Researcher: The surface this nanobody covers, on a DUF2226 domain-containing protein from Stygiolobus, consists mainly of a largely hydrophobic helix face, a neighbouring strand and the loop between them.

The target sequence is: MVELKNDERIFRFVMKFIELREKLGDNLIKVTLEENKNEIVVYVRDKVDFTIDSVKFKSIKEELKEKLTQINGVRKVIFEENKVKVFVDKIYPELFETVSVTVYEIGKEFGEEIEWEIEEIT

The starting nanobody is: QVQLQESGGGLVQAGGSLRLSCAASGTFSGIISMGWYRQAPGKERELVASIILGDKTNYADSVKGRFTISRDNAKNTVYLQMNSLKPEDTAVYYCAVEALFYDGPREMVRYWGQGTQVTVSS

Computed backbone of the complex, before any changes:
């Protein structure tokens, strides 16, 4: 408590986090300070519909949808509770691995373990 | 980097009491907040109670006067004493801990427990 007030940089960062916490509720995953760019990055589950000066938002669901739908053979991506379902034309080893690596890398960036399933459309 | 160990919960008659606990362990520079959220079937996860910066408590209106949140600073453990339980309190209760890291990139991360079922029968 007293230590936080005696370090102005950390105190301001903590106060910003508390403000974001109240605004975002369950949607908030983490907040990082990118000191090289003097930029706060706020990681959320679902995209927000507002902006904050000097704040960049990243959404895990939007990143998953964007990156996964760019993979050749992926037709759609659906989010169910705590799991992402990836629908493809046909499952084969290279496609499975590309999806797996994509989900893993996004999970690593957000600090989340992402449960996922792959399924053929037909 | 932070592990949460939840305990407590279960089945109880209306008017009864339960005590939840959540212990945080791992590597972090500080704990900013600890508390509980709950989620009933078909509903959004909602804040129940939290302690911020070690001593500021917040409660949902629906639990004020019945629930008490407390923490043991030495053990990084938070407790939720739930008295005068009602069937409406039936939900999965999730511990939430927000930790500060500043030994590398500065960040604040929210961690969730696995969830504990609380069922209040009439």
């Amino acid at each position: 408590m007293v230590e936080l007030k005696n370090d102005e940089r950390i105190f301001r960062f903590v106060m910003k986090f508390i403000e974001l916490r109240e605004k975002l509720g369950d949607n908030l995953i983490k907040v990082t300070l990118e000191e090289n760019k003097n930029e706060i990055v706020v990681y959320v589950r679902d995209k927000v519909d507002f902006t904050i000066d000097s704040v960049k938002f990243k959404s895990i669901k939007e990143e998953l949808k964007e990156k996964l739908t760019q993979i050749n053979g992926v037709r759609k991506v659906i989010f169910e509770e705590n799991k992402v379902k990836v629908f493809v034309d046909k499952i084969y080893p290279e496609l499975f691995e590309t999806v797996s690596v994509t989900v893993y890398e996004i999970g690593k960036e957000f600090g989340e373990e992402i449960e996922w399933e792959i399924e053929e459309i037909t | 980097q932070v592990q949460l160990q939840e305990s407590g919960g279960g089945l109880v008659q209306a008017g009864g009491s339960l005590r939840l606990s959540c212990a945080a362990s791992g590597t972090f520079s500080g704990i900013i907040s600890m508390g509980w959220y709950r989620q009933a079937p078909g509903k959004e996860r909602e804040l129940v109670a939290s302690i911020i910066l070690g001593d500021k408590t917040n409660y949902a209106d629906s639990v004020k006067g019945r629930f008490t949140i407390s923490r043991d600073n030495a053990k990084n453990t938070v407790y939720l004493q739930m008295n005068s339980l009602k069937p409406e309190d039936t939900a999965v209760y999730y511990c939430a801990v927000e930790a500060l890291f500043y030994d590398g990139p500065r960040e604040m991360v929210r961690y969730w427990g696995q969830g504990t079922q609380v069922t209040v029968s009439s």

Modeller: The structures and binding effects here are computed estimates that experiments would have to confirm. Numbering runs sequentially along each chain, without an antibody scheme. Each variant is built on the best design so far, the template, and compared with it.

Researcher: Binder I32, in CDR1, rests against V14 and I18 of the target helix. Does I32->L improve binding?

Modeller: No, predicted binding is on a par, so I32 stays. Leucine only grazes target V14, and binder L100 loses target F13, at no evident cost.

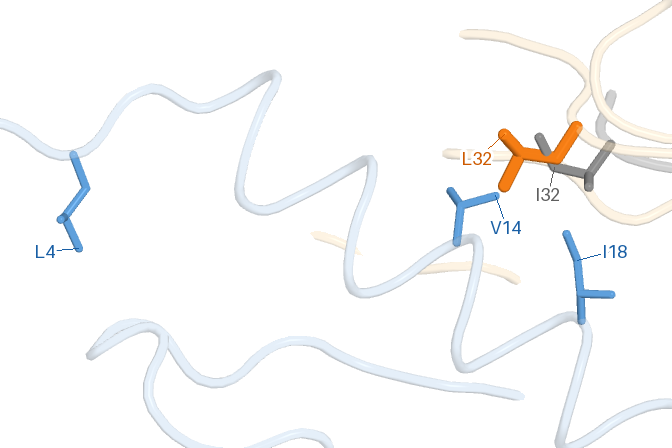
I32->L is shown with target L4, V14 and I18, with the old side chain gray, the new one orange and target residues blue. These views use one predicted model apiece and draw its polar contacts as dashes; the description keeps to bonds found in a majority of the models.

Researcher: In CDR3, R106 touches target F13 and L33, pairs backbones with L33 and forms a salt bridge with E35, but lies near the positive R9. Is R106->Y predicted to be an improvement?

Modeller: Yes, a predicted improvement, and it becomes the template. Tyrosine gives up the salt bridge, keeps the F13 and L33 contacts, and adds packing against target R9 and I10. Relief from repulsion and broader packing probably both help.

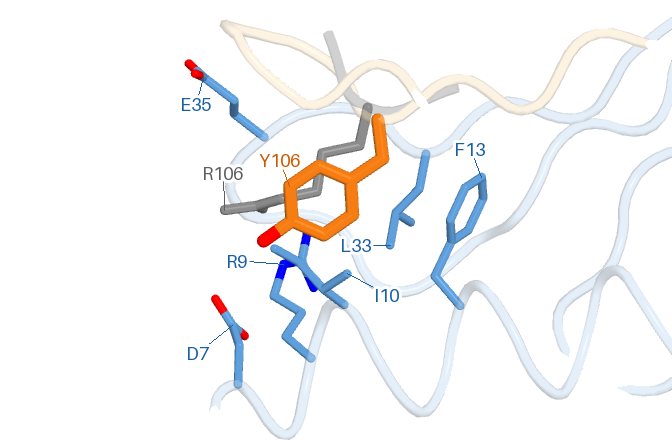
R106->Y is shown with target R9, I10, F13, L33 and E35.

Researcher: R110, also in CDR3, hydrogen-bonds to the backbone of target G25, close to the like-charged R21. Does R110->E enhance affinity?

Modeller: No, predicted affinity is greatly diminished. Glutamate does form a salt bridge with target R21, but the binder seems to shift: its L53 leaves target I18 for K5 and F11, while its L100 and Y102 lose target F13 and I10. The bond to G25 may help hold the binder in place.

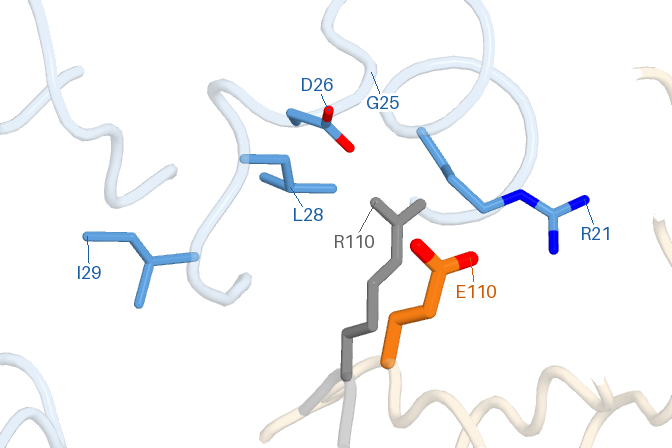
R110->E is shown with target R21, G25 and D26.

Researcher: R110->Y replaces that same arginine beside target G25. Does this variant bind more poorly than the template?

Modeller: Yes, far more poorly in the prediction, so R110 stays. No reliable bound arrangement emerges, which leaves the tyrosine's contacts unknown.

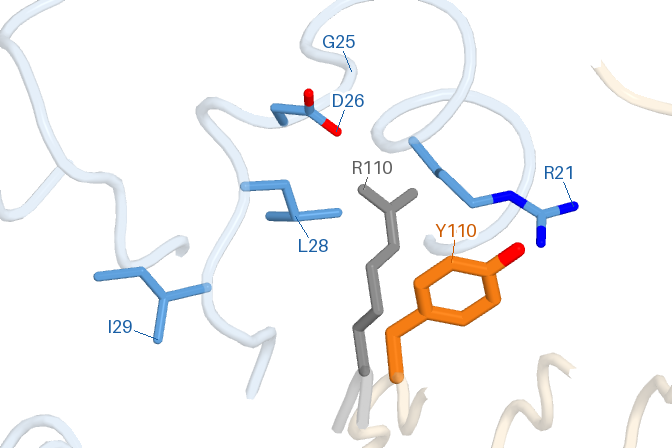
R110->Y is shown with target R21, G25 and L28.

Researcher: Binder Y106 lies against target R9, I10, F13 and L33. Should Y106->L bind worse?

Modeller: No, it is expected to bind better, and L106 is carried forward. Leucine touches the same residues and keeps the backbone bond to target L33, so the contacts don't explain the gain. A compact aliphatic group may simply fit more comfortably.

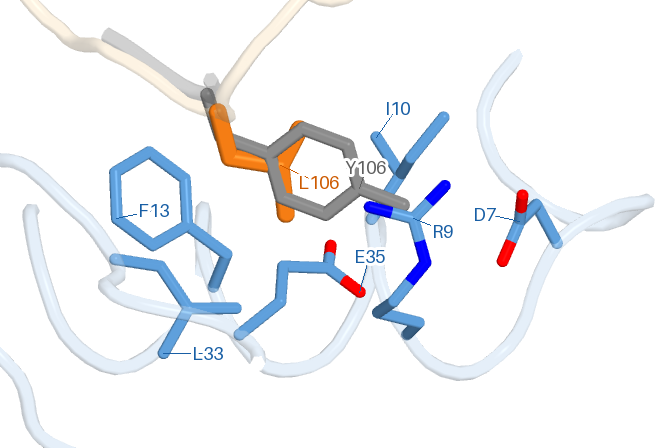
Y106->L is shown with target R9, I10, F13 and L33.

Researcher: Y102 in CDR3 leans on I10 of the target helix. Would Y102->H make a stronger or weaker candidate?

Modeller: Neither; it is modelled as equivalent, and Y102 stays. Histidine keeps the I10 contact and adds a hydrogen bond to target E3, which may be worth little in competition with water.

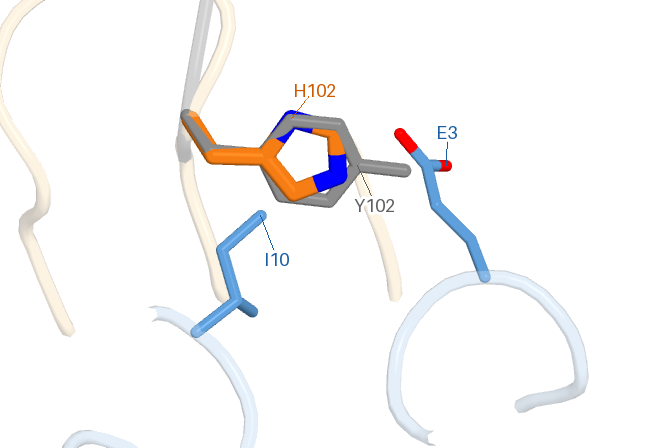
Y102->H is shown with target E3 and I10.

Researcher: M108 in CDR3 touches target F13 and F17 and pairs backbones with V31. Does M108->I improve binding?

Modeller: Yes, predicted binding improves, and I108 joins the template. Isoleucine keeps those contacts and adds target V14. Elsewhere, binder I32 gains target F17, while binder E107 loses its salt bridge to target K30. The branched side chain plausibly suits both the helix face and a strand-like backbone.

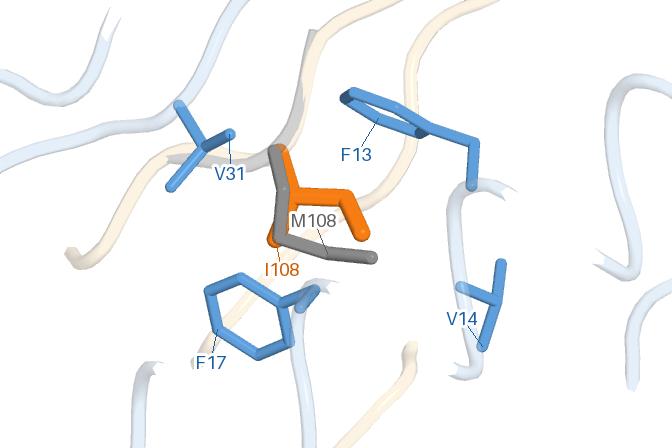
M108->I is shown with target F13, V14, F17 and V31.

Researcher: That leaves binder E107 resting on T32 of the target strand. Is E107->Q an improvement?

Modeller: No, the two are roughly equal in the prediction, so the template stands. Glutamine also rests on T32, suggesting that the negative charge matters little here.

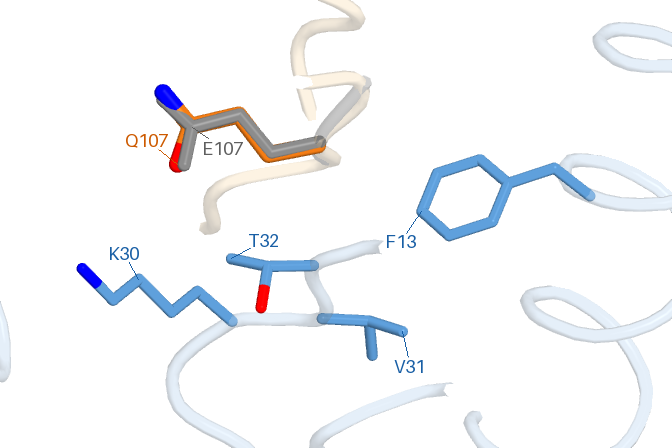
E107->Q is shown with target K30, V31 and T32.

Researcher: Binder I32 now touches target V14 and F17. Does I32->F enhance affinity?

Modeller: No, computed affinity is diminished, and I32 stays. Phenylalanine keeps both contacts and also reaches target I18 and R21, but binder I52 loses those same residues. The larger ring appears to displace a useful neighbour.

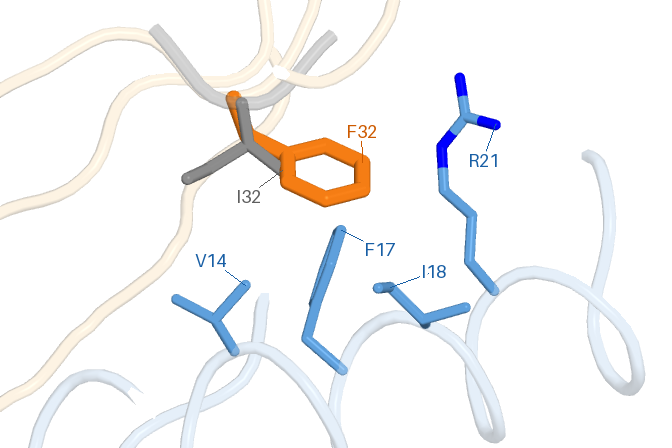
I32->F is shown with target V14, F17, I18 and R21.

Researcher: In this template, binder R110 hydrogen-bonds to the backbones of target G25 and L28, lies against L28 and pairs backbones with I29. Does R110->K bind more poorly?

Modeller: Yes, it is predicted to, so arginine is kept. Lysine retains only the pairing with I29, and binder R45 in the framework loses its salt bridge to target D26. Positive charge alone seems insufficient; the target loop probably needs arginine's forked set of hydrogen-bond donors.

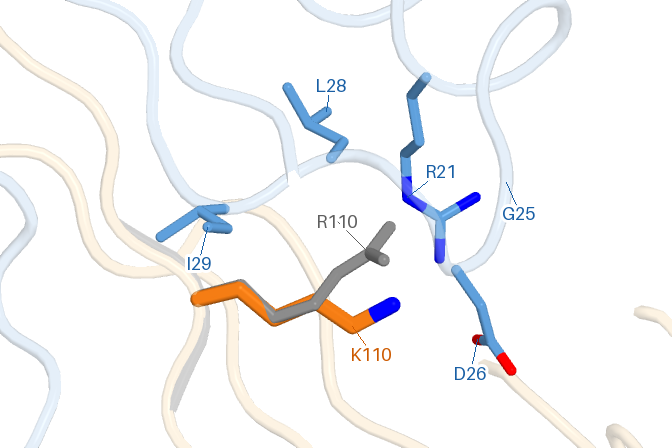
R110->K is shown with target G25, D26, L28 and I29.

Researcher: E107->S shortens the binder side chain lying on target T32. Should it bind worse?

Modeller: No, binding is expected to be about the same, and E107 stays. Serine still touches T32, so a long side chain seems unnecessary.

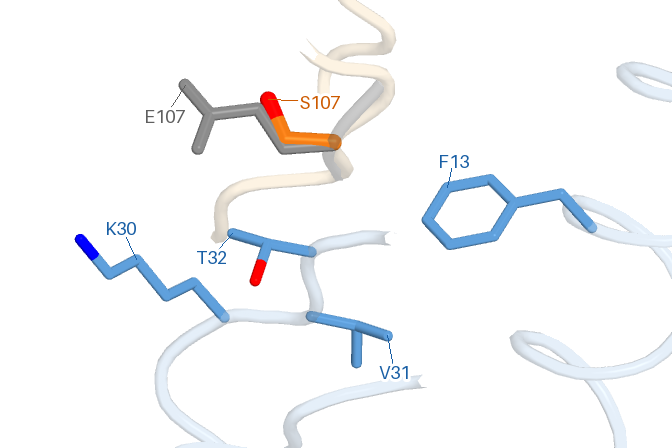
E107->S is shown with target K30, V31 and T32.

Researcher: Y102->M replaces the binder's ring against target I10 with a flexible chain. Is that a stronger or weaker candidate?

Modeller: Neither, by the prediction, and the template is unchanged. Methionine also covers I10, so an aromatic ring appears optional. Binder E107 regains its salt bridge to target K30, while binder L100 loses target V14.

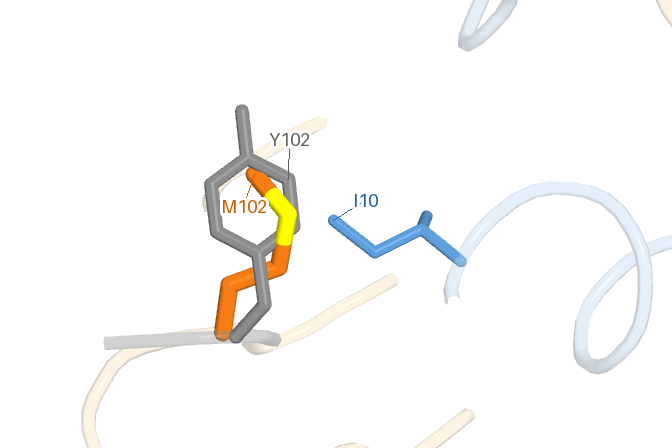
Y102->M is shown with target I10.

Researcher: E107->Y puts a ring where the binder's glutamate meets target T32. Does binding improve?

Modeller: No, predicted binding declines, and E107 stays. Tyrosine still touches T32, but binder R110 loses its bond to the backbone of target L28. Since glutamine and serine are tolerated, bulk is a likelier cause than the lost charge.

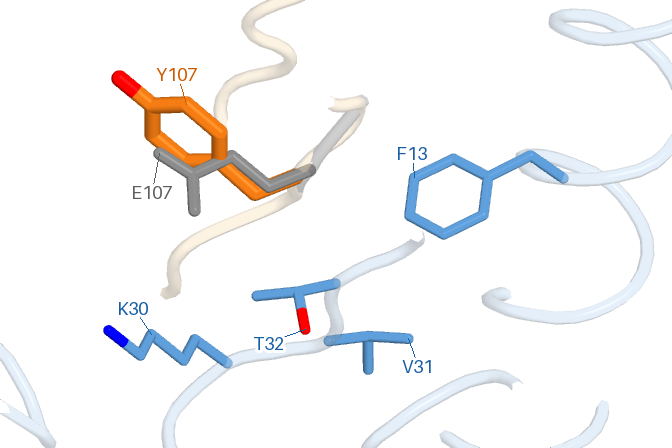
E107->Y is shown with target K30, V31 and T32.

Researcher: Binder S33, in CDR1, only brushes target R21. Is S33->L an improvement?

Modeller: No, it is modelled as a large step backward and is dropped. Leucine finds no lasting target contact, binder I52 loses target R21, and the salt bridge to target D26 passes from binder R45 to binder R110. The larger side chain may crowd its neighbours.

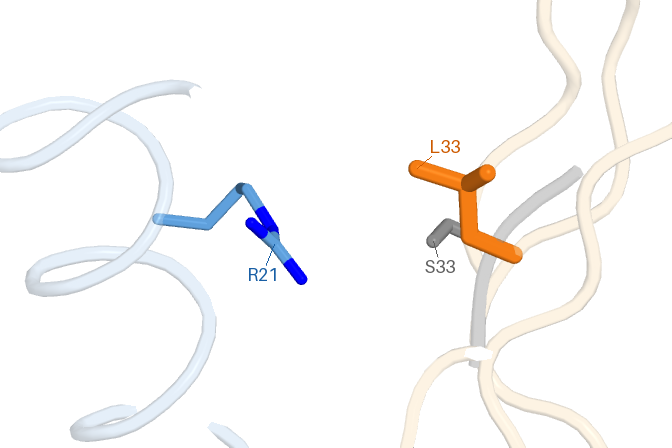
S33->L is shown with target R21.

Researcher: S33->T adds a methyl group to that serine at the edge of target R21. Does it enhance affinity?

Modeller: No, predicted affinity is comparable, so S33 stays. Threonine settles against R21 while binder I52 loses its contact there, perhaps an even exchange.

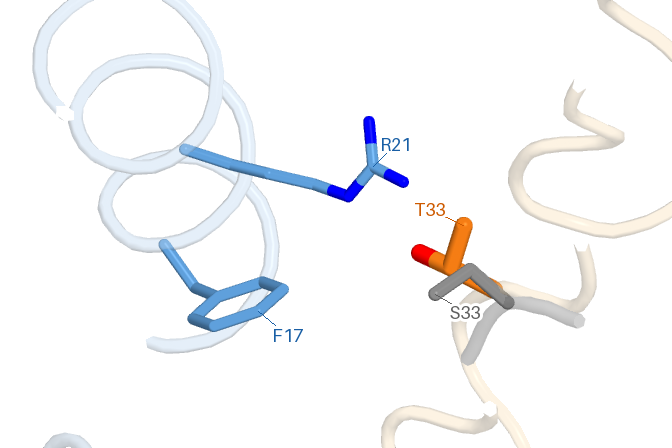
S33->T is shown with target F17 and R21.

Researcher: E98 in CDR3 lies against target F17 and R21 and forms a salt bridge with R21. Does E98->Y bind more poorly?

Modeller: No, computed binding is comparable, and E98 stays. Tyrosine gives up the salt bridge but touches target F17, R21 and L28 and hydrogen-bonds to the L28 backbone. Among other shifts, binder K56 gains a salt bridge to target E22, while binder R45 loses its own to target D26. The gains and losses may cancel.

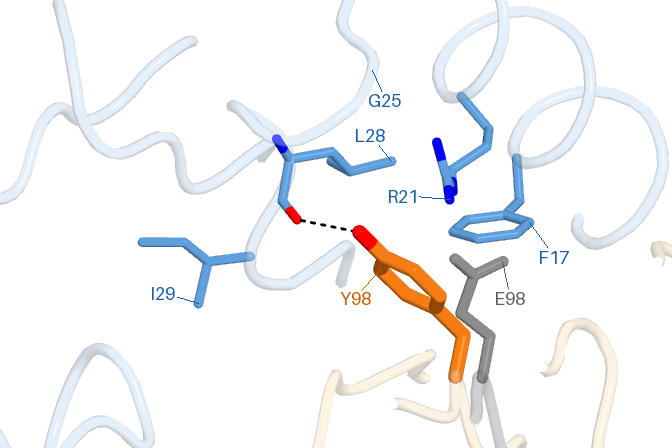
E98->Y is shown with target F17, R21 and L28.

Researcher: Which design is best overall?

Modeller: The one carrying R106->L, reached by way of tyrosine, and M108->I. It is predicted to bind far better than the starting nanobody, and its interface is modelled with confidence.

Its sequence is: QVQLQESGGGLVQAGGSLRLSCAASGTFSGIISMGWYRQAPGKERELVASIILGDKTNYADSVKGRFTISRDNAKNTVYLQMNSLKPEDTAVYYCAVEALFYDGPLEIVRYWGQGTQVTVSS

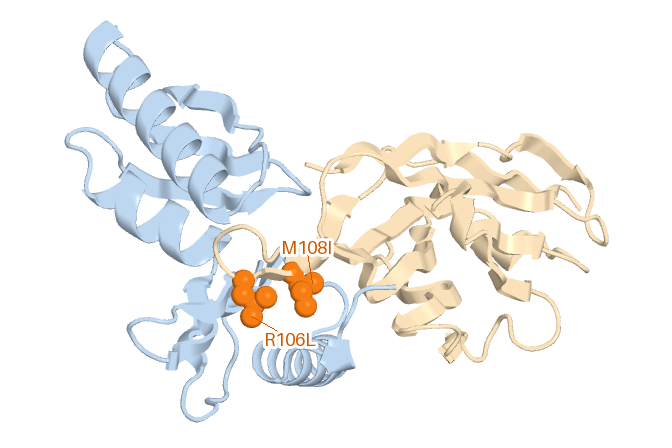
The whole final complex is shown with the target pale blue, the binder pale orange and the changed side chains, L106 and I108, as orange spheres.

Researcher: What does this target want from a binder?

Modeller: The predictions favor a CDR3 whose backbone at 106, 108 and 110 pairs with the target strand at L33, V31 and I29, while hydrophobic side chains cover the helix. Of the residues tried, leucine does best at binder 106, against target R9, I10, F13 and L33, and isoleucine at binder 108, against target F13, V14 and F17. Arginine is favored at binder 110, where it bonds to the backbone of the target loop. Binder I32, I52, L53 and L100 cover more of the helix.

Other binder positions are more forgiving: 32 accepts isoleucine or leucine, 98 glutamate or tyrosine, 102 tyrosine, histidine or methionine, and 107 glutamate, glutamine or serine. Position 33 suits a small residue such as serine or threonine. The predictions argue against replacing binder R110, against arginine at 106 beside target R9, and against the added bulk of phenylalanine at 32, leucine at 33 or tyrosine at 107.